# Designing a nanobody against a Dabb family protein

This site posed a problem of mixed chemistry. A helical stretch and a neighbouring strand placed small nonpolar patches among arginines, acidic groups and exposed backbone. A binder had to cover the nonpolar parts while giving partners to the polar groups it shielded from water.

The target, a Dabb family protein: MIRNITLVRARSGHDRARMQDILAQLRAMRIRGMIGLWAGSDLGLREGNWDYGIVADLDDAEAYRRYDTDAEHNRIRGELAPLVEQIARSQIEV

The starting nanobody (VHH): QVQLVESGGGLVQPGRSLRLSCAASGYAGTFNFMAWYRQAPGKQRELVASIFTDGTTNYADSVKGRFTISRDNGKNTVYLQMNSLKPEDTAVYYCNVDLGRYWGQGTQVTVSS

Predicted starting complex, target first:
């Protein structure tokens, strides 16, 4: 099983309400082989944290490719892109 | 190691056209998301246009109808055709792949009489 971890650094002054709607749309996605998706705002428990986290658990590499090329996911990414300054990614086996 | 190299910037008069290119190297696959951003002096970097492998595109309102994004998936290359250039388009243009993960060094576009 693959745990796909995405950290988002948002643009200064980004529309926070729009970001929450985007995160909600991500959580609502249903893609074959995606076990679940968690997304939310950073809790600020440590200085220097990124602004948002997105975690998707996927059965295998084929499930990841379906996740990564999904049309609804791409539409949501298109809405996300104007709000993002940087993304970091790590993919681990669990 | 992924590297992004922009080209095609320059100094042009208002109403003229430029075509930007950005080639990604150091990655064997195809990037799903490719985009152009720009940053004018004293302003934050902003999205100009984006394109996915499925052909989905997005444009900033300020460039709709004047700019066209396109890509060559076989070359991991994204293009920006910029027509009817205005002084307000003056900026450093940055290539981006993977939703802000990899950035080019930027190419200067200056629109001035």
């Amino acid at each position: 099983m693959i745990r796909n971890i995405t950290l988002v650094r948002a643009r200064s002054g980004h529309d926070r309400a729009r970001m929450q709607d985007i995160l909600a749309q991500l959580r609502a996605m249903r893609i074959r082989g995606m076990i679940g998706l968690w997304a939310g705002s950073d809790l600020g428990l440590r200085e220097g944290n990124w602004d948002y986290g997105i975690v998707a658990d996927l059965d295998d590499a084929e499930a990841y490719r379906r996740y990564d090329t999904d049309a609804e996911h791409n539409r949501i990414r298109g809405e996300l892109a104007p709000l993002v300054e940087q993304i970091a990614r790590s993919q681990i086996e669990v | 190691q992924v590297q992004l190299v922009e080209s095609g910037g320059g100094l042009v008069q208002p109403g003229r056209s430029l075509r930007l290119s950005c080639a990604a190297s150091g990655y064997a696959g195809t990037f799903n998301f490719m985009a152009w951003y720009r940053q004018a002096p004293g302003k934050q970097r902003e999205l100009v246009a984006s394109i996915f492998t499925d052909g989905t595109t997005n444009y900033a309102d300020s460039v709709k109808g004047r700019f066209t994004i396109s890509r060559d998936n076989g070359k991991n290359t994204v293009y920006l055709q910029m027509n009817s250039l205005k002084p307000e388009d003056t900026a450093v243009y940055y290539c981006n792949v993977d939703l802000g993960r990899y950035w080019g060094q930027g190419t200067q576009v200056t629109v001035s009489s």

All the structures and binding outcomes described here came from computation, with none measured. Residues are numbered sequentially along each chain, rather than by an antibody scheme.

In the starting model, the binder's CDR1 and CDR2 lay against the target's helical surface from D68 to A81, while CDR3 reached toward the target strand bearing I87 and R89. The framework also took part: binder Y37 hydrogen-bonded to the backbone of target A81, L47 rested on target P82, and Q44 and R45 bonded to the target loop at S12 and R11. Each step was compared with the working design, meaning the best one so far.

## The CDR contacts on the helix and strand

Step 1 combined F33N+D54E+G100D+R101S. In the binder, F33 of CDR1 had rested on target A81, and D54 of CDR2 had hydrogen-bonded to target N74. In CDR3, G100 had only grazed target E85, Q86 and I87, while R101 sat near the similarly charged target R89. The modelled interaction got weaker, and the starting design stayed. The variant could not be placed reliably, so the loss could not be traced to any one mutation.

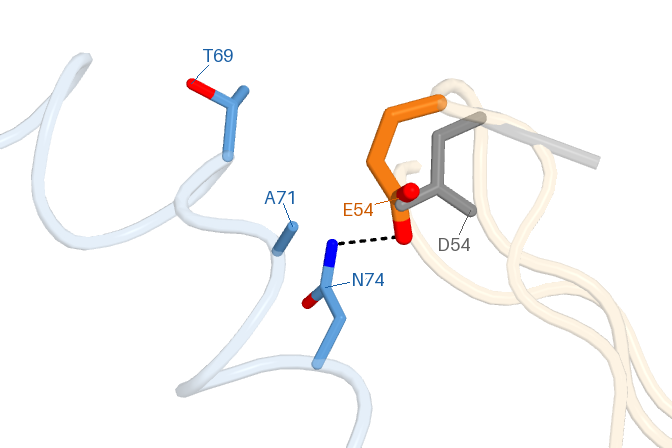
D54E near target T69, A71 and N74, with the old side chain in gray, the new one in orange and target residues in blue. Throughout, dashed lines are the polar contacts of just the one model drawn; the text goes by what most predictions agree on, which may be fewer bonds.

Step 2 tested D54E alone, lengthening the binder's acidic partner for target N74 by one methylene. Predicted binding was essentially unchanged, and the mutation was not kept. E54 preserved the hydrogen bond and also leaned against N74, while binder N58 picked up contact with target G78. Either carboxylate apparently could reach the target amide, which made D54E an unlikely sole cause of the step 1 loss.

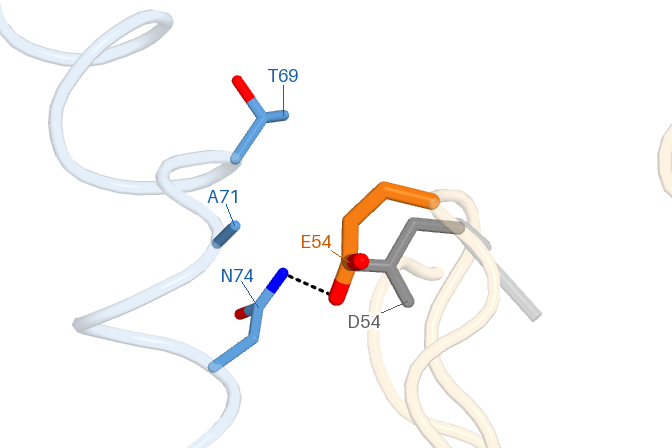
D54E beside target T69, A71 and N74.

In step 3, D98F replaced the CDR3 aspartate that formed a salt bridge with target R89. The result was a large predicted loss, and D98 stayed. No dependable binding geometry emerged. An aromatic ring can stack against arginine, but it cannot balance the charge, and losing the ion pair was the likely problem.

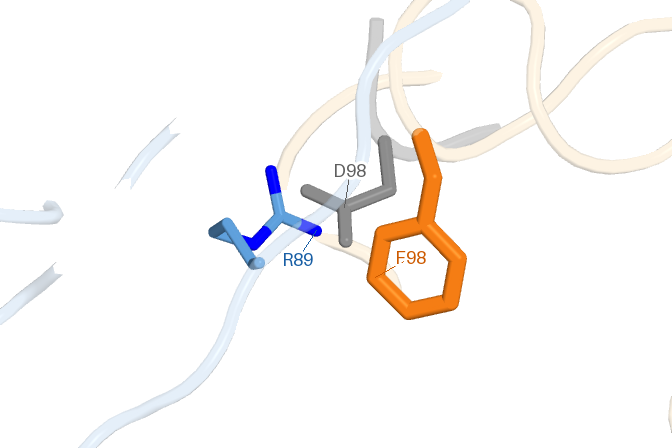
D98F next to target R89.

Step 4 made N32H in CDR1, where the binder's asparagine had hydrogen-bonded to both the backbone of target D68 and to target N74. This weakened the modelled interaction and was dropped. The variant's position on the target was uncertain. Histidine can also donate and accept hydrogen bonds, but its larger ring probably could not reproduce the geometry of the compact amide.

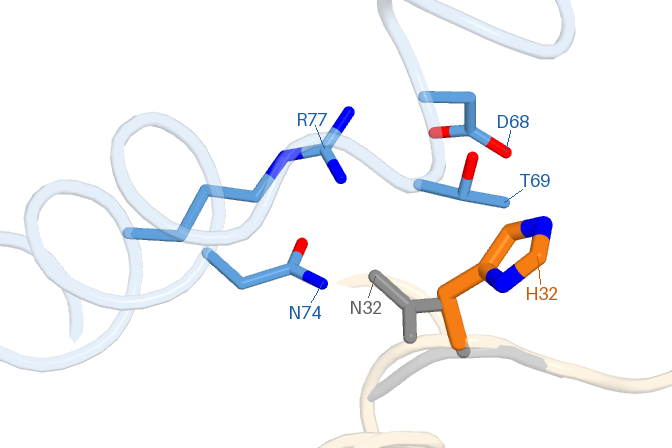
N32H among target D68, T69, N74 and R77.

## CDR3 and CDR2 along the helix and strand

Step 5, R101Y, changed the binder arginine that lay close to target R89. The modelled interaction got stronger, and this became the working design. Y101 only skimmed target I87, A88 and R89, and binder N58 gained contact with target G78. Since the tyrosine itself touched so little, the benefit plausibly came from removing the repulsion between positive charges.

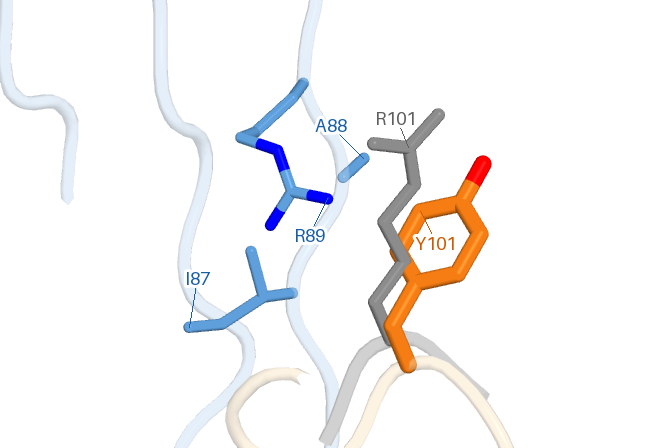
R101Y alongside target I87, A88 and R89.

Step 6 introduced L99I at a CDR3 position that nestled against target R77, A81 and I87, between helix and strand. It brought a predicted gain and was carried forward. I99 kept those contacts and also reached target V84. Leucine and isoleucine are the same size, so shape was the likely difference: branching closer to the backbone may have suited this nonpolar patch.

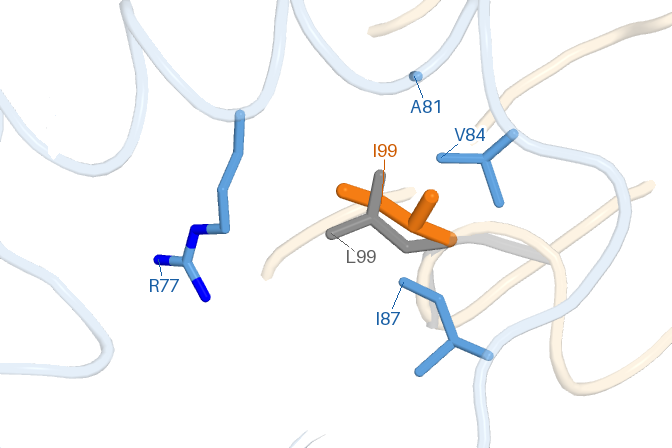
L99I with target R77, A81, V84 and I87.

Step 7 brought together F52Q+T56Y+Y101I. Binder F52 in CDR2 had lain across target N74, R77 and G78. Nearby T56 had hardly reached target N74 and R75, and Y101 had only brushed target I87 and R89. The modelled interaction became much stronger, and all three mutations entered the working design.

Q52 stayed against target N74 and hydrogen-bonded to its backbone and to R77. Y56 settled on target R75. I101 pressed against target I87 and R89, with its backbone bonding to Q86. Elsewhere, binder F33 reached target R77, R45 bonded to the backbone of target E85, and Q44 shifted its packing from target R11 to S12, although I99 lost touch with V84. Better polar pairing on the helix and a closer fit along the strand could both have helped, but their shares could not be separated.

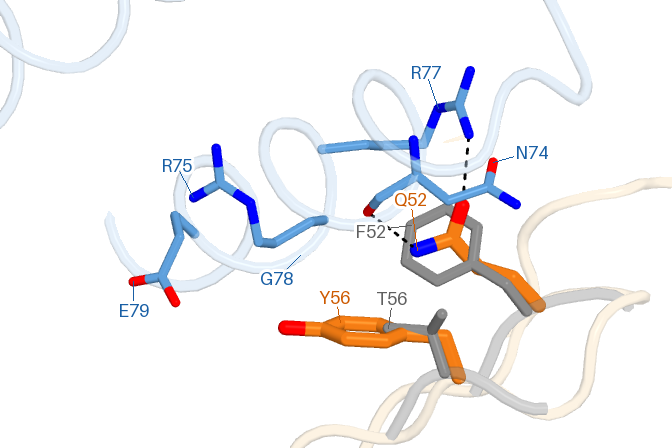
F52Q and T56Y facing target N74, R75, R77, G78 and E79.

Step 8 tried F33L+D54L+Y56F. Binder F33 had been covering target R77 and A81, D54 had been bonded to target N74, and Y56 had been lying on target R75. A large predicted loss followed, so the working design stood. The model gave no trustworthy arrangement of the complex. Leucine at 54 could not supply the hydrogen bond, and leucine at 33 offered less surface, but neither effect was isolated.

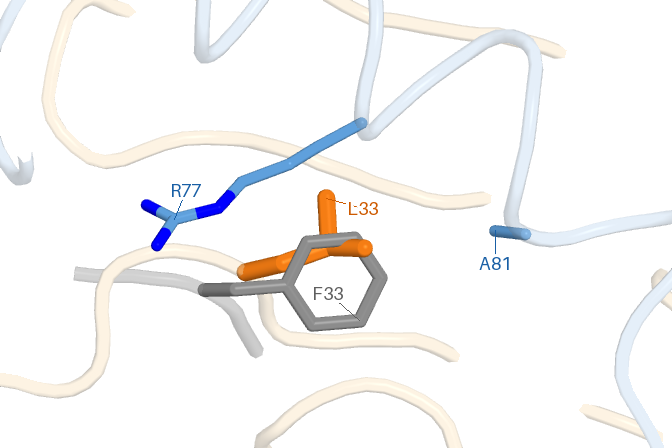
F33L near target R77 and A81.

Step 9 was I101T, at the binder residue that lay against target I87 and R89 and bonded through its backbone to Q86. The modelled interaction got much weaker, and isoleucine was retained. T101 made only glancing contact with I87, and the bond to Q86 disappeared. Binder I99 regained target V84, but the framework suffered: Y37 and R45 lost their bonds to the target backbone at A81 and E85, and Q44 no longer packed against S12. The smaller, more polar side chain seemed to hold the strand poorly, allowing the wider interface to shift.

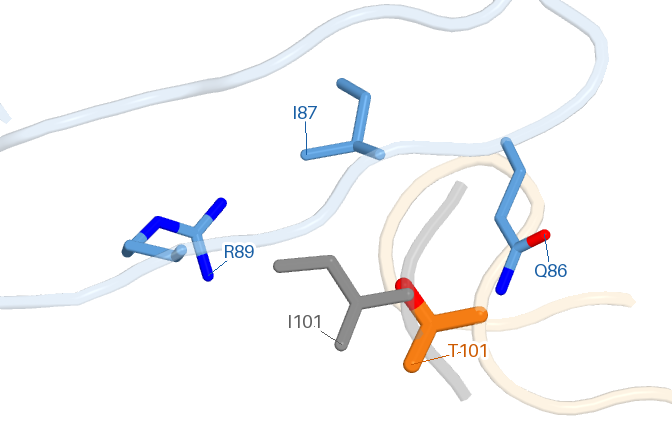
I101T opposite target Q86, I87 and R89.

## CDR1 and its neighbouring loops

Step 10 combined N32D+D98F+G100T. Binder N32 had linked the target's D68 backbone and N74, and D98 had paired with target R89. By this point G100 was hydrogen-bonding through its backbone to target Q86 and to the backbone of I87. The predicted loss was large, and none of the mutations was kept. No convincing docked structure was obtained. D98F had already been damaging alone in an earlier design, so this result said little about the other two.

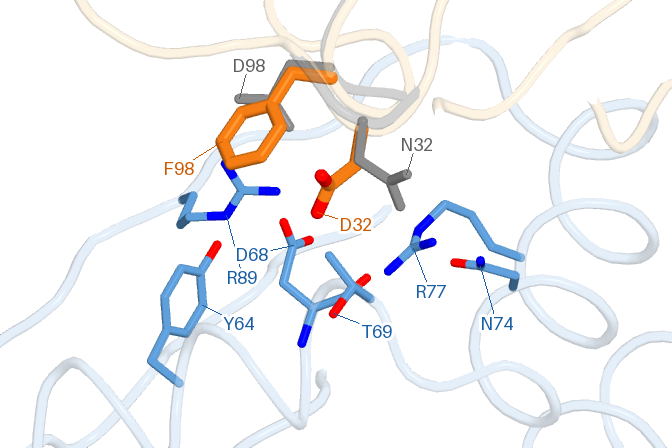
N32D and D98F, with the variant laid onto the earlier design's pose, near target Y64, D68, T69, N74, R77 and R89.

In step 11, F33W enlarged the binder ring that sat on target R77 and A81. The modelled interaction weakened sharply, and F33 remained. With no well-defined pose to inspect, the cause was uncertain, but the bulkier indole may not have fitted against the helix without displacing neighbouring contacts.

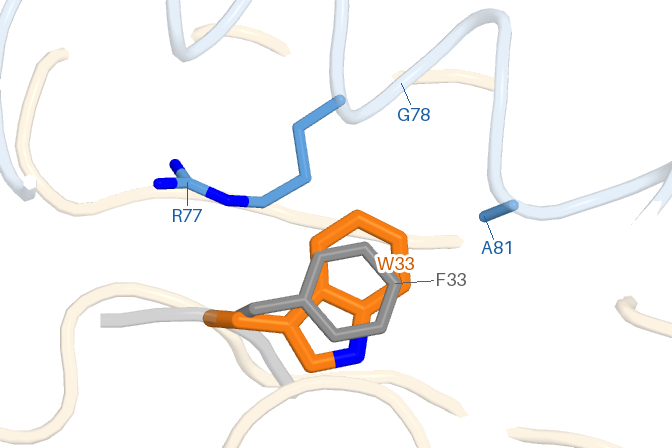
F33W by target R77, G78 and A81.

Step 12 made A28S+Y56T+T57I+I101V. Binder A28 in CDR1 and T57 in CDR2 had no persistent contact with the target. Y56 had rested on target R75, and I101 had contacted target I87 and R89 while bonding to Q86. This gave a predicted gain, and the variant became the working design.

S28 and I57 still made no lasting target contact, and the restored T56 just brushed target N74. V101 kept the backbone bond to Q86 and the packing on I87, though not on R89, while binder D54 added packing against N74. These contacts did not clearly explain the gain. They did suggest that Y56 was dispensable. Valine also has nearly the shape of threonine, so its acceptance at 101 hinted that polarity, more than size, had been the trouble in step 9.

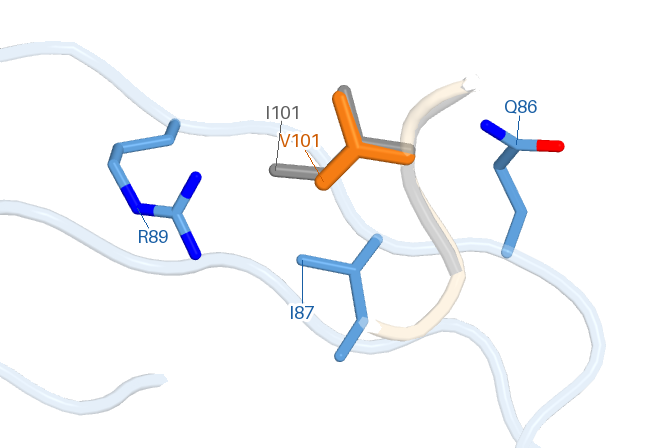
I101V beside target Q86, I87 and R89.

Step 13 tested N32D by itself, swapping the amide that bonded to the target's D68 backbone and N74 for a carboxylate. The modelled interaction got far weaker, and N32 was kept. D32 formed a salt bridge with target R77, but both original hydrogen bonds vanished. Binder Q52 also lost its bond to R77, and N58 lost contact with target G78. Aspartate cannot donate a hydrogen bond to a backbone carbonyl as asparagine can, and it may have drawn R77 away from Q52. The new salt bridge apparently did not repay the disrupted network.

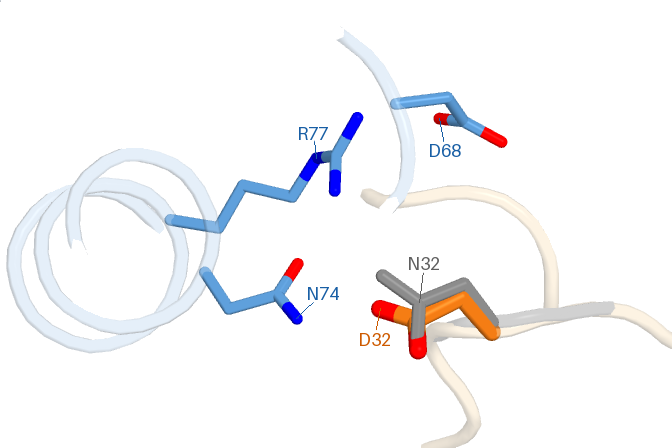
N32D among target D68, N74 and R77.

## Both flanks of the interface

Step 14 introduced D54Q+T56S+G100T+V101E. At the helix, binder D54 had bonded to and leaned on target N74, which T56 scarcely touched. At the strand, the backbones of G100 and V101 had bonded to target Q86, with G100 also bonding to the I87 backbone and V101 lying against I87. The outcome was a large predicted loss, leaving the working design unchanged. The complex could not be modelled with confidence. A charge against I87 or a branched residue in place of glycine could have disturbed the strand contact, though neither was tested alone.

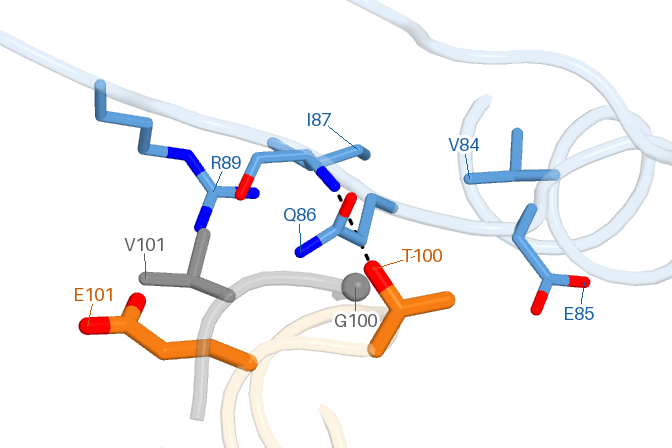
G100T and V101E along target V84, E85, Q86, I87 and R89.

Step 15 tried N32K+F33W+N58F. Binder N32 had held its bonds to target D68 and N74, F33 had covered target R77 and A81, and N58 in CDR2 had touched target G78. Here the modelled interaction was much weaker, and the variant was set aside. Its placement was unresolved. F33W had been costly alone and might have been enough to explain this, although lysine at 32 would also have brought positive charge near target R77.

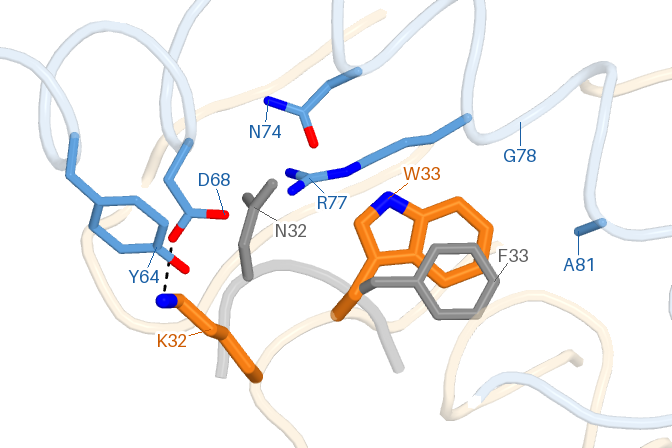
F33W and N32K near target Y64, D68, N74, R77, G78 and A81.

Step 16 combined G29S+Q52F+I99L+V101P. Binder G29 in CDR1 had no stable target contact, while Q52 had hydrogen-bonded to the target's N74 backbone and R77. I99 had fitted against target R77, L80, A81 and I87, and V101 had engaged target Q86 and I87. There was a predicted loss, and the mutations were not adopted.

F52 lay on target N74, R77 and G78 without the hydrogen bonds, L99 reached only A81 and I87, and neither S29 nor P101 made sustained contact. Binder Q44 gained packing on target R11 and the D98 backbone bonded to target R89, but F33 lost target R77, and Y37 and R45 lost their bonds to the target backbone at A81 and E85. Proline lacks a backbone NH, which may explain the missing bond to Q86, but the reversions at 52 and 99 could also have contributed.

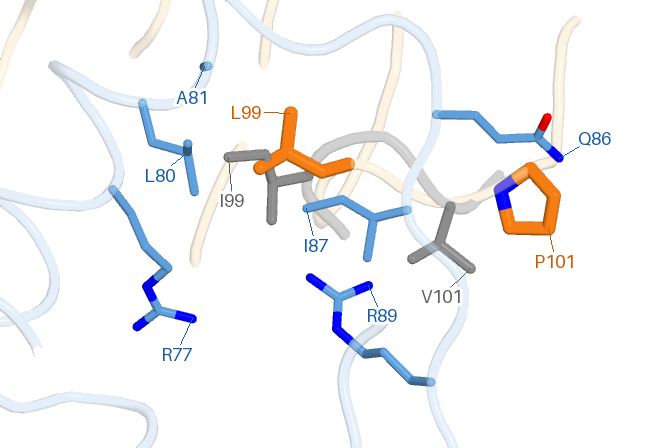
I99L and V101P with target R77, L80, A81, Q86, I87 and R89.

## The whole interface

The best design overall came from step 12 and differed from the start by A28S+F52Q+T57I+L99I+R101V. Its interface was modelled with confidence, and its predicted interaction was much stronger than that of the starting nanobody.

Its sequence: QVQLVESGGGLVQPGRSLRLSCAASGYSGTFNFMAWYRQAPGKQRELVASIQTDGTINYADSVKGRFTISRDNGKNTVYLQMNSLKPEDTAVYYCNVDIGVYWGQGTQVTVSS

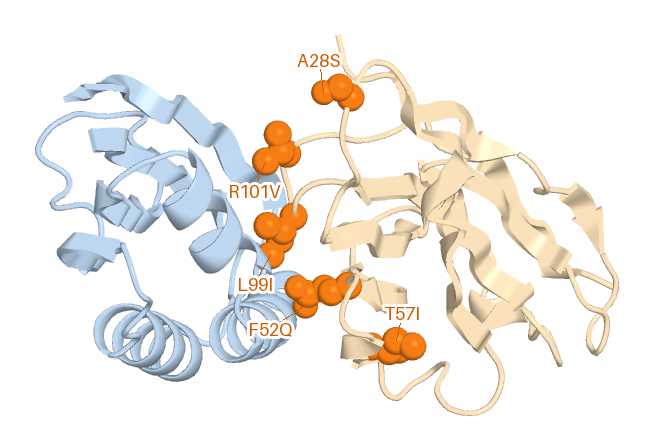
The final complex, with the target in pale blue, the binder in pale orange and side chains that differ from the start as orange spheres.

On the target helix, the predictions favored precise polar partners around D68, N74 and R77: asparagine at binder position 32, either acidic residue at 54, and glutamine at 52, although that residue was never tested alone. The patch formed by target R77, L80, A81 and I87 was best served by phenylalanine at binder 33 and isoleucine at 99.

Along the target strand, the predictions favored aspartate at binder 98 opposite R89, and a branched nonpolar residue, valine or isoleucine, at 101 against I87. Glycine at 100 supplied backbone hydrogen bonds, and no variant replacing it improved. The framework completed the modelled interface, with binder Y37 and L47 at target A81 and P82, Q44 at S12, R45 at R11 and in a salt bridge with E85, and W103 bonded to Q86.

The predictions argued against histidine or aspartate at binder 32, tryptophan at 33, phenylalanine in place of the acid at 98, and arginine or threonine at 101. Overall, they favored side chains that fitted closely while leaving the surrounding hydrogen bonds intact.